# Tuning a nanobody against the ribonuclease P protein

A phenylalanine on a helix marks this site, with hydrophobic strand residues nearby and lysines in the surrounding loops. It belongs to the target, the ribonuclease P protein component of Escherichia coli O6:H1. Every structure and outcome here is a model's prediction, and none was measured.

Target sequence: MVKLAFPRELRLLTPSQFTFVFQQPQRAGTPQITILGRLNSLGHPRIGLTVAKKNVRRAHERNRIKRLTRESFRLRQHELPAMDFVVVAKKGVADLDNRALSEALEKLWRRHCRLARGP

Starting nanobody: EVQLVESGGGLVQPGRSLTLSCAASGFTDSPDFMGWYRQAPGKQRELVAAIFDTIIYYADSVKGRFTISRDNAKNSIYLQMNSLRPEDTALYYCAAMAFTETDDGEYWGQGTQVTVSS

Computed backbone of the complex, before any changes:
Amino acid sequence: MVKLAFPRELRLLTPSQFTFVFQQPQRAGTPQITILGRLNSLGHPRIGLTVAKKNVRRAHERNRIKRLTRESFRLRQHELPAMDFVVVAKKGVADLDNRALSEALEKLWRRHCRLARGP
Amino acid sequence: EVQLVESGGGLVQPGRSLTLSCAASGFTDSPDFMGWYRQAPGKQRELVAAIFDTIIYYADSVKGRFTISRDNAKNSIYLQMNSLRPEDTALYYCAAMAFTETDDGEYWGQGTQVTVSS
């Protein structure tokens, strides 16, 4: 059975881990969400999240977006390339219900898989 | 349209301080990432300090000496540079990354020179 846990090694935890991605990002997005990615040398993906208060005012909505995003990543962790990902929530993301948000994230994960294979 | 304008550079002696300023204009909403890069002659550009959301980054070479701060109302960032050393001599660039529909992209200033010399 393949494990779908979300341990600390799958998370971006330090400022330098986030800025690593921001310096040379592979980019995929919708009007509500951008996912930045950069190849790592770890053999597995990692994820960090930014859900700024200026984009999502209510704390419970920020927590919902974070939870659904982490869940989407966790379920796909063995299909994703060995990249560090930063998810940037934008204005309007809180207007997406759980299904719409999950579908948007799945589309973006597939796009990153295609982009990582190259032209 | 979108502009980043650095100021505050100059010639100073080792051990002294400078404050750099970067004013951002033309954004429809505040940028998500703002930071300071520097480039010494013959060297690659390096990220010195940055702010994005609640995360603050410093390069190891400047930790404890440099402090980045942000005024969201003016879309401005500042770099307080204390205990300056000759190796801090570089052209300092302000940079921003935005993810709004109208301002999506990377933006760079023209740079301000900092020279630390006796």
């Amino acid at each position: 059975m393949v494990k779908l846990a979300f341990p600390r090694e799958l998370r971006l935890l330090t400022p330098s881990q986030f800025t690593f991605v921001f310096q040379q990002p592979q980019r995929a997005g919708t009007p509500q969400i951008t996912i930045l990615g950069r190849l790592n040398s770890l053999g597995h993906p990692r994820i960090g999240l930014t859900v700024a208060k200026k984009n999502v005012r209510r704390a419970h909505e920020r927590n919902r977006i974070k939870r659904l995003t982490r869940e989407s990543f966790r379920l796909r962790q063995h299909e994703l390339p060995a990249m560090d990902f930063v998810v940037v929530a934008k204005k309007g993301v809180a207007d997406l219900d759980n299904r719409a948000l999950s579908e948007a994230l799945e589309k973006l994960w597939r796009r990153h898989c295609r982009l990582a294979r190259g032209p | 349209e979108v502009q980043l304008v650095e100021s505050g550079g100059g010639l100073v002696q080792p051990g002294r301080s400078l404050t750099l300023s970067c004013a951002a204009s033309g954004f429809t909403d505040s940028p998500d990432f703002m930071g300071w890069y520097r480039q010494a002659p013959g060297k690659q550009r390096e990220l010195v300090a940055a702010i994005f959301d609640t995360i603050i980054y410093y390069a190891d070479s400047v930790k404890g000496r440099f402090t980045i701060s942000r005024d969201n109302a003016k879309n401005s960032i500042y770099l307080q540079m204390n205990s300056l050393r000759p190796e801090d001599t570089a052209l300092y660039y302000c940079a921003a990354m935005a993810f709004t529909e109208t301002d999506d992209g990377e933006y760079w200033g023209q740079g301000t020179q900092v020279t630390v010399s006796s």

Residues are numbered sequentially along each chain, without an antibody scheme. The phenylalanine is target Phe22, initially touched by binder Phe33, Phe52, Met97 and Phe99. Each step mutates the parent, meaning the best binder so far, and is judged against it. Only improvements are carried forward.

## Step 1: Asp32Pro

Binder Asp32, in CDR1, forms a salt bridge with target Lys54. What happens if it becomes proline?

Result: Computed binding goes down. Pro32 has no steady target contact, and binder Asp29 loses its salt bridge to target Lys91. The lost charge pairs may matter in this parent, despite new contacts elsewhere.

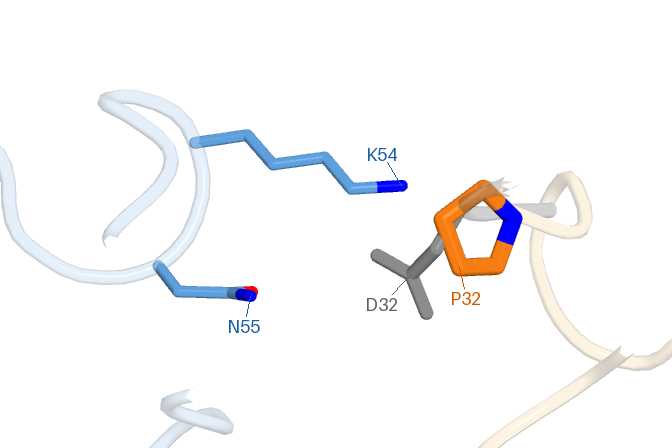
Asp32Pro near target Lys54 and Asn55, with the old side chain gray, the new one orange and target residues blue. In every panel, a dashed line is a polar contact in that particular model; a bond that most other predictions lack is treated as absent in the text.

## Step 2: Tyr57Leu

In CDR2, Tyr57 rests against target helix residues Pro15, Ser16 and Thr19. How does leucine compare?

Result: Predicted affinity increases, and Tyr57Leu is kept. Leu57 trades target Ser16 for Phe22, while binder framework residues Tyr37 and Leu47 gain hydrogen bonds to target Phe22 and Gln23, respectively. The smaller side chain probably lets the helix settle closer to the framework.

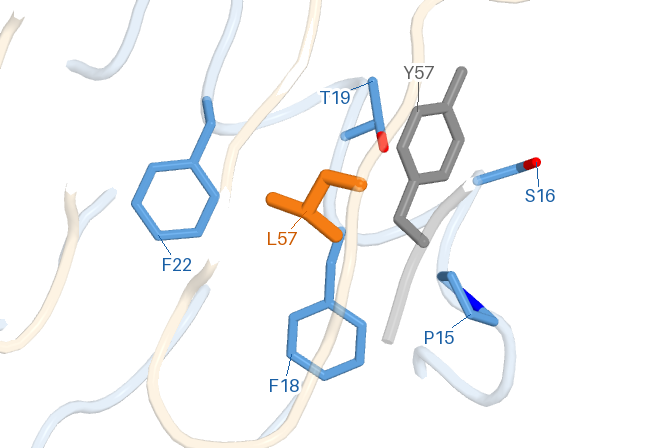
Tyr57Leu beside target Pro15, Ser16, Phe18, Thr19 and Phe22.

## Step 3: Phe99Gln

Phe99 of CDR3 lies across target strand residues Arg27, Thr34, Leu36 and Val88, and reaches Lys90. What does glutamine do here?

Result: Computed binding goes down sharply, and the binder can no longer be placed with confidence. A flexible, polar amide is probably a poor substitute for a ring covering leucine and valine.

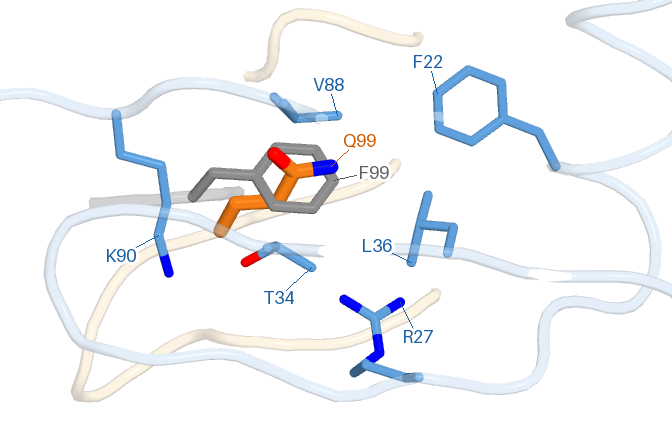
Phe99Gln among target Phe22, Arg27, Thr34, Leu36, Val88 and Lys90.

## Step 4: Asp32Pro

Binder Asp32 still pairs with target Lys54. How does proline fare now that the parent carries Leu57?

Result: Predicted affinity is about the same, so the parent stays. The salt bridge disappears again, while binder Met97 gains contact with target Pro25. The value of this charge pair seems to depend on the rest of the interface.

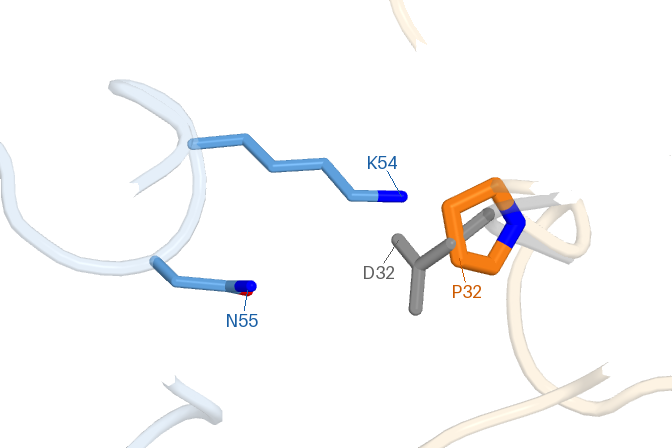
Asp32Pro near target Lys54 and Asn55.

## Step 5: Ser30Asp

Ser30, in CDR1, makes a backbone hydrogen bond to target Lys54. What follows from changing it to aspartate?

Result: Computed binding goes up, and Asp30 joins the parent. The backbone bond persists, and CDR3 gains contact with target Thr34 while losing some with Arg27. Negative charge may suit this lysine-rich region, but no new contact at position 30 explains the gain.

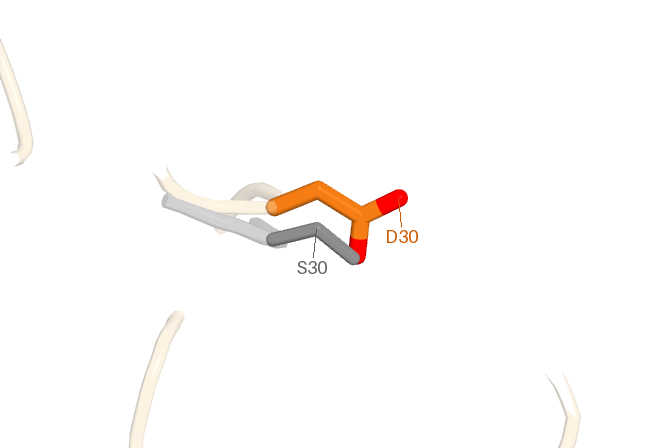
Ser30Asp, with no target residue close enough to draw.

## Step 6: Phe52His

Phe52 of CDR2 sits between the target's helix (Phe18, Phe22) and its strands (Thr50, Val86, Val88). What is the effect of histidine?

Result: Predicted affinity decreases greatly, and no reliable binding pose emerges. Histidine is aromatic but smaller and more polar, so it would probably shed water here without finding enough hydrogen-bond partners.

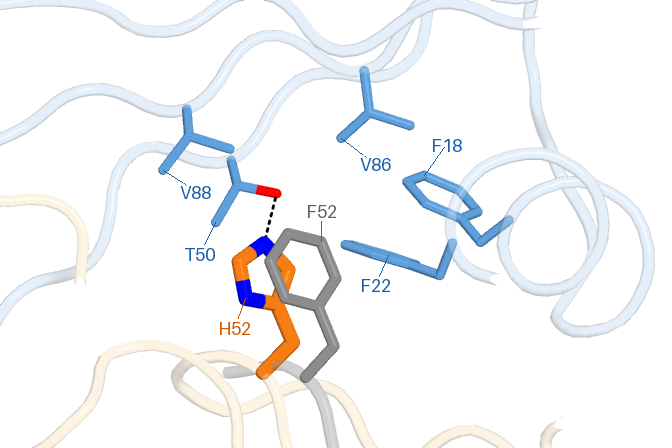
Phe52His among target Phe18, Phe22, Thr50, Val86 and Val88.

## Step 7: Phe33Tyr and Leu57Tyr

Phe33 of CDR1 touches target Phe22, and binder Leu57 touches target Pro15 and Phe22. What if both become tyrosine?

Result: Computed binding goes far down. Tyr33 still meets target Phe22, but Tyr57 returns to its original partners. The framework hydrogen bonds from step 2 vanish, as does binder Asp32's salt bridge. Tyr57 is a plausible cause, though this step cannot separate the mutations.

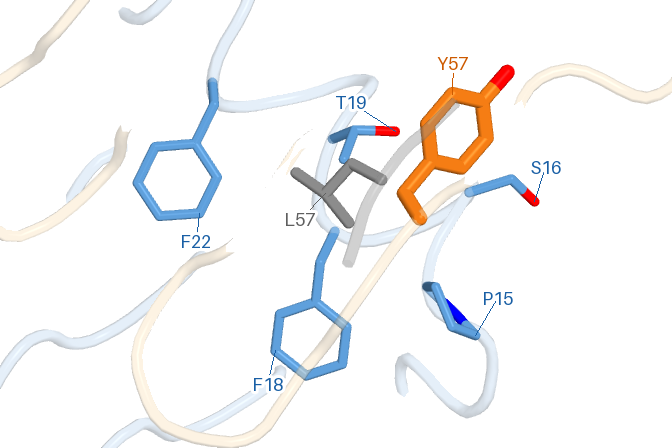
Leu57Tyr beside target Pro15, Ser16, Phe18, Thr19 and Phe22.

## Step 8: Ile56Tyr

Ile56, in CDR2, only grazes target Pro15. What does tyrosine change?

Result: Predicted affinity hardly moves, and Ile56 stays. Tyrosine makes the same glancing contact, which suggests that this side chain lies mostly outside the interface.

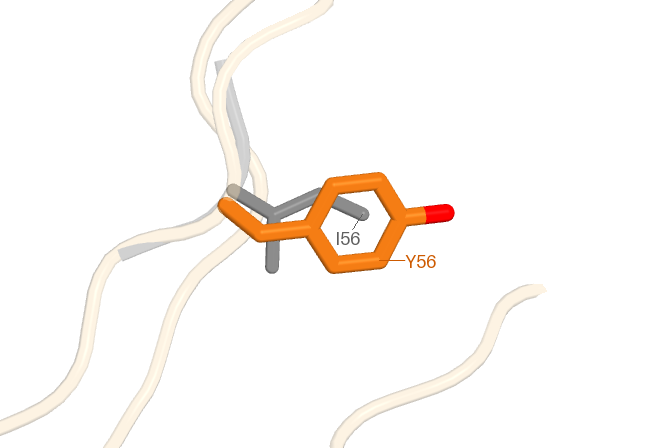
Ile56Tyr, with no target residue near enough to show.

## Step 9: Phe99Ile

Binder Phe99 now covers target Thr34, Leu36, Val88 and Lys90. How does isoleucine perform there?

Result: Computed binding goes down. Ile99 touches target Phe22 and Leu36 and makes backbone hydrogen bonds to Thr34 and Lys90, but misses Val88. The loss is milder than with glutamine, suggesting that both hydrophobicity and the ring's breadth matter.

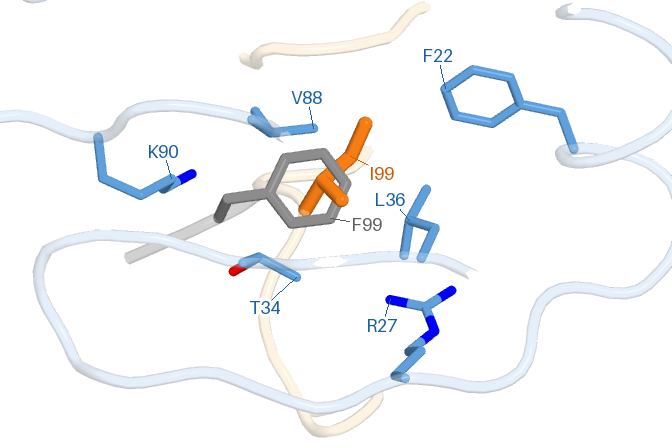
Phe99Ile among target Phe22, Arg27, Thr34, Leu36, Val88 and Lys90.

## Step 10: Asp30Gln and Ile55Trp

Binder Asp30 has a backbone hydrogen bond to target Lys54, and Ile55 of CDR2 leans on target Pro15 and Phe18. What do glutamine and tryptophan do together?

Result: Predicted affinity decreases. Gln30 keeps the bond and Trp55 additionally reaches target Leu13 and Thr14, but binder Asp104 lets go of target Thr34. The bulky indole may shift the binder, although neither mutation is tested alone.

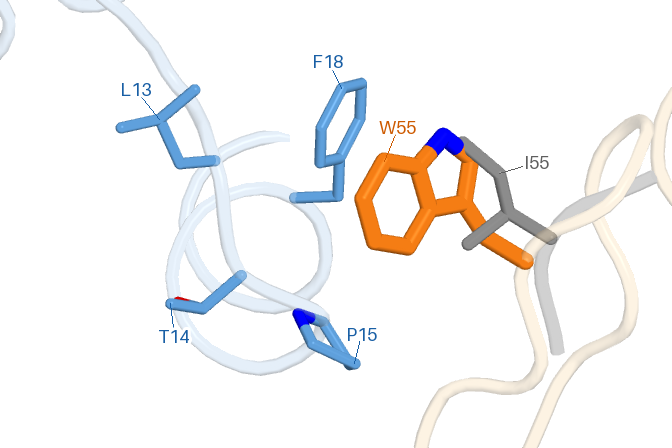
Ile55Trp beside target Leu13, Thr14, Pro15 and Phe18.

## Step 11: Asp53Ile

Asp53, in CDR2, lies against target Ala52. What happens with isoleucine in its place?

Result: Computed binding goes up, making this the new parent. Ile53 touches target Thr50 as well as Ala52, and binder Glu101 meets target Lys91. A branched hydrocarbon probably suits the methyl groups of threonine and alanine better than a carboxylate does.

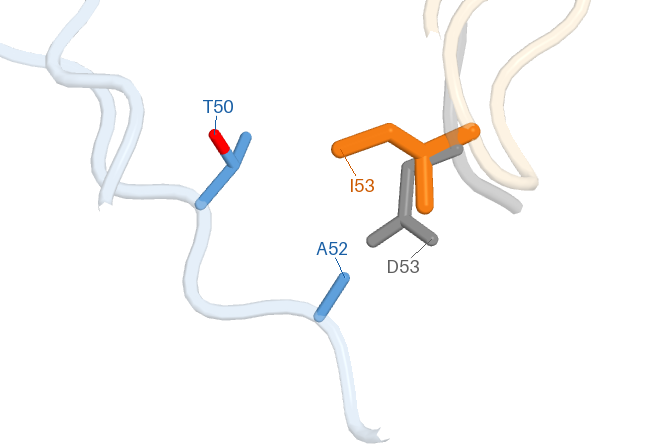
Asp53Ile next to target Thr50 and Ala52.

## Step 12: Asp30Ser and Leu57Tyr

Binder Asp30 now just brushes target Lys54, while binder Leu57 contacts target Pro15, Phe18, Thr19 and Phe22. What if both revert to their starting residues?

Result: Predicted affinity decreases. Ser30 makes a backbone hydrogen bond to target Lys54, but Tyr57 misses both target phenylalanines. The hydrogen bonds of binder Tyr37 and Leu47 again disappear, consistent with tyrosine holding the helix away.

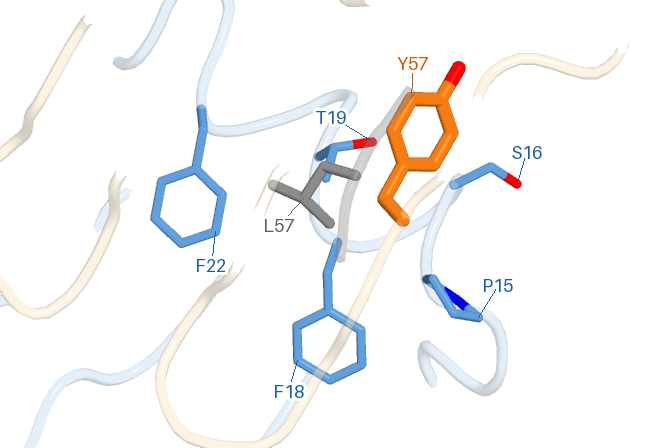
Leu57Tyr beside target Pro15, Ser16, Phe18, Thr19 and Phe22.

## Step 13: Asp30Ser

In the same parent, binder Asp30 lightly touches target Lys54. What does serine do alone?

Result: Computed binding is essentially unchanged, and Asp30 stays. Ser30 again forms the backbone bond. This points to Leu57Tyr as the source of the loss in step 12, and suggests that aspartate's earlier advantage depends on context.

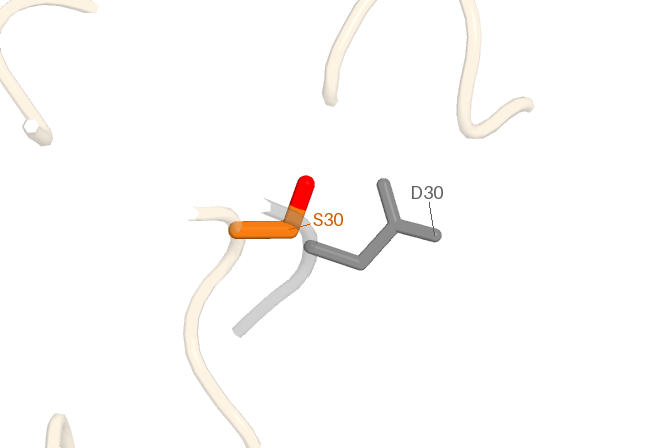
Asp30Ser, with no target residue within drawing distance.

## Step 14: Glu101Arg and Glu106Asp

In CDR3, Glu101 touches target Lys91 and Glu106 forms a salt bridge with target Arg27. What comes of reversing the first charge and shortening the second side chain?

Result: Predicted affinity increases, and both mutations are kept. Arg101 lies against target Pro31, and Asp106 retains the salt bridge. Binder Ala98, Phe99 and Asp104 all gain contacts with target Arg27. CDR3 may fit that strand more closely, but neither mutation can be credited alone.

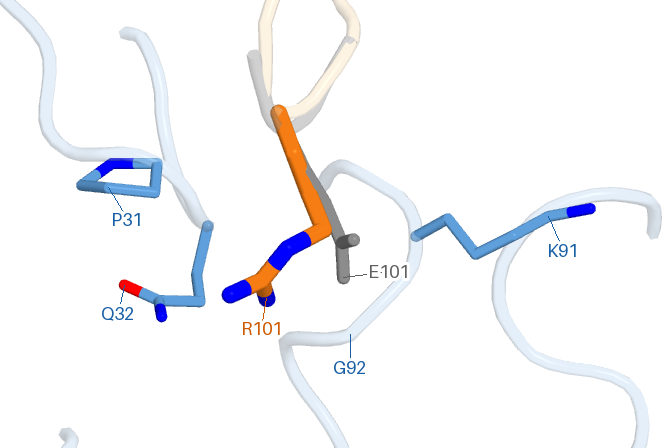
Glu101Arg near target Pro31, Gln32, Lys91 and Gly92.

## Step 15: Asp104Met

Asp104 of CDR3 forms salt bridges with target Arg27 and Lys90 and a hydrogen bond with Thr34. How does methionine compare?

Result: Computed binding goes down. Met104 still touches target Arg27 and Thr34 and keeps a backbone bond to Arg27, but the salt bridges and the Thr34 hydrogen bond are gone. This basic spot appears to favor a carboxylate.

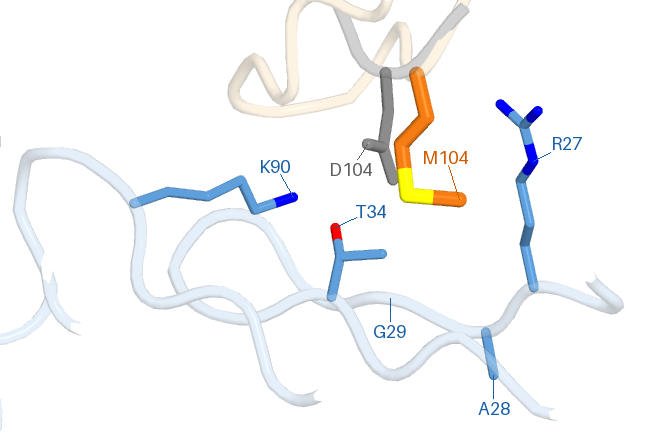
Asp104Met among target Arg27, Ala28, Gly29, Thr34 and Lys90.

## Step 16: Ile55Phe

Binder Ile55 rests on target Pro15 and Phe18. What difference does phenylalanine make?

Result: Predicted affinity holds about level, so Ile55 remains. Phe55 keeps contact with target Phe18 but leaves Pro15. The position seems to tolerate a ring without benefiting from extra bulk.

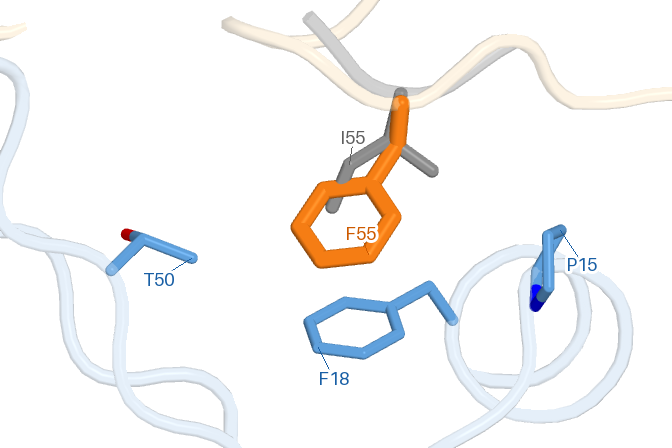
Ile55Phe near target Pro15, Phe18 and Thr50.

## Step 17: Met97Lys

Met97, in CDR3, lies against target Phe22. What happens when it becomes lysine?

Result: Computed binding goes down steeply, leaving no trustworthy model of the complex. Lysine probably buries a charge at a nonpolar contact, and nearby target Arg27 may repel it.

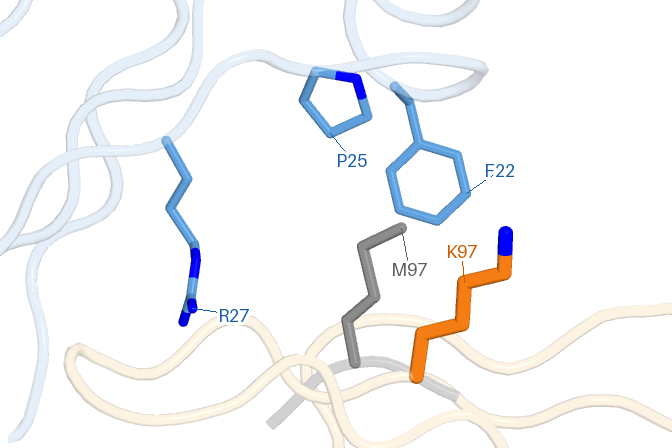
Met97Lys near target Phe22, Pro25 and Arg27.

## Step 18: Asp30Ser

In the current parent, binder Asp30 makes a backbone hydrogen bond to target Lys54. How does serine fare in this setting?

Result: There is no appreciable change in predicted affinity, and the parent is retained. Serine preserves the bond, as expected for an interaction that needs no particular side chain.

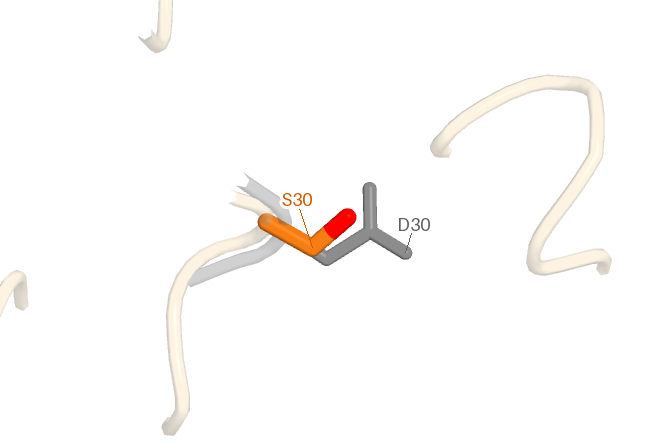
Asp30Ser, with no target residue close enough to appear.

## Step 19: Phe33Trp

Binder Phe33 meets the ring of target Phe22. What does tryptophan do there?

Result: Predicted affinity decreases. Trp33 keeps that contact, but binder Ala98, Phe99 and Asp104 lose contacts with target Arg27. The larger ring may nudge CDR3 away from the strand.

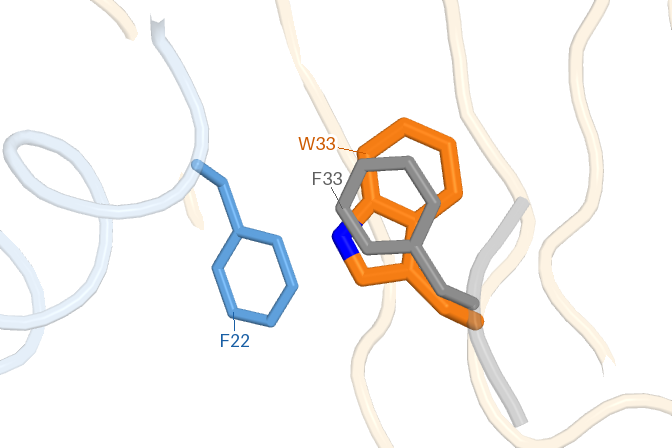
Phe33Trp beside target Phe22.

## The best design

The best design comes from step 14 and carries Ser30Asp, Asp53Ile, Tyr57Leu, Glu101Arg and Glu106Asp. Its computed binding is far better than that of the starting nanobody.

Final sequence: EVQLVESGGGLVQPGRSLTLSCAASGFTDDPDFMGWYRQAPGKQRELVAAIFITIILYADSVKGRFTISRDNAKNSIYLQMNSLRPEDTALYYCAAMAFTRTDDGDYWGQGTQVTVSS

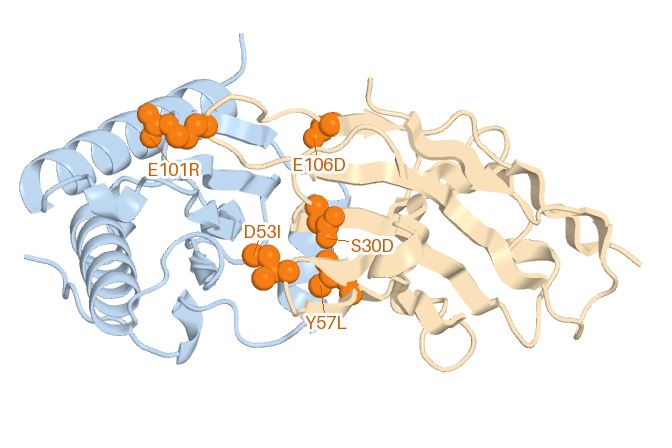
The final complex, with the target pale blue, the binder pale orange and side chains that differ from the start as orange spheres.

## What this target wants

The predictions favor a hydrophobic core around target Phe22 and the neighboring strands, built from binder Phe33, Phe52, Met97 and Phe99. Leucine at binder position 57 suits the target helix and seems to let framework Tyr37 and Leu47 hydrogen-bond to it. Isoleucine at position 53 extends the nonpolar contact across target Thr50 and Ala52.

At the basic rim, they favor binder Asp104 between target Arg27 and Lys90, along with binder Arg101 and Asp106, which are tested only together. Binder Asp30 and Asp32 help in some parents only, and phenylalanine at 55 or tyrosine at 56 makes little difference.

The predictions argue against polar or charged replacements at binder positions 52, 97 and 99, a smaller hydrophobe at 99, tyrosine at 57, tryptophan at 33 and removal of the charge at 104.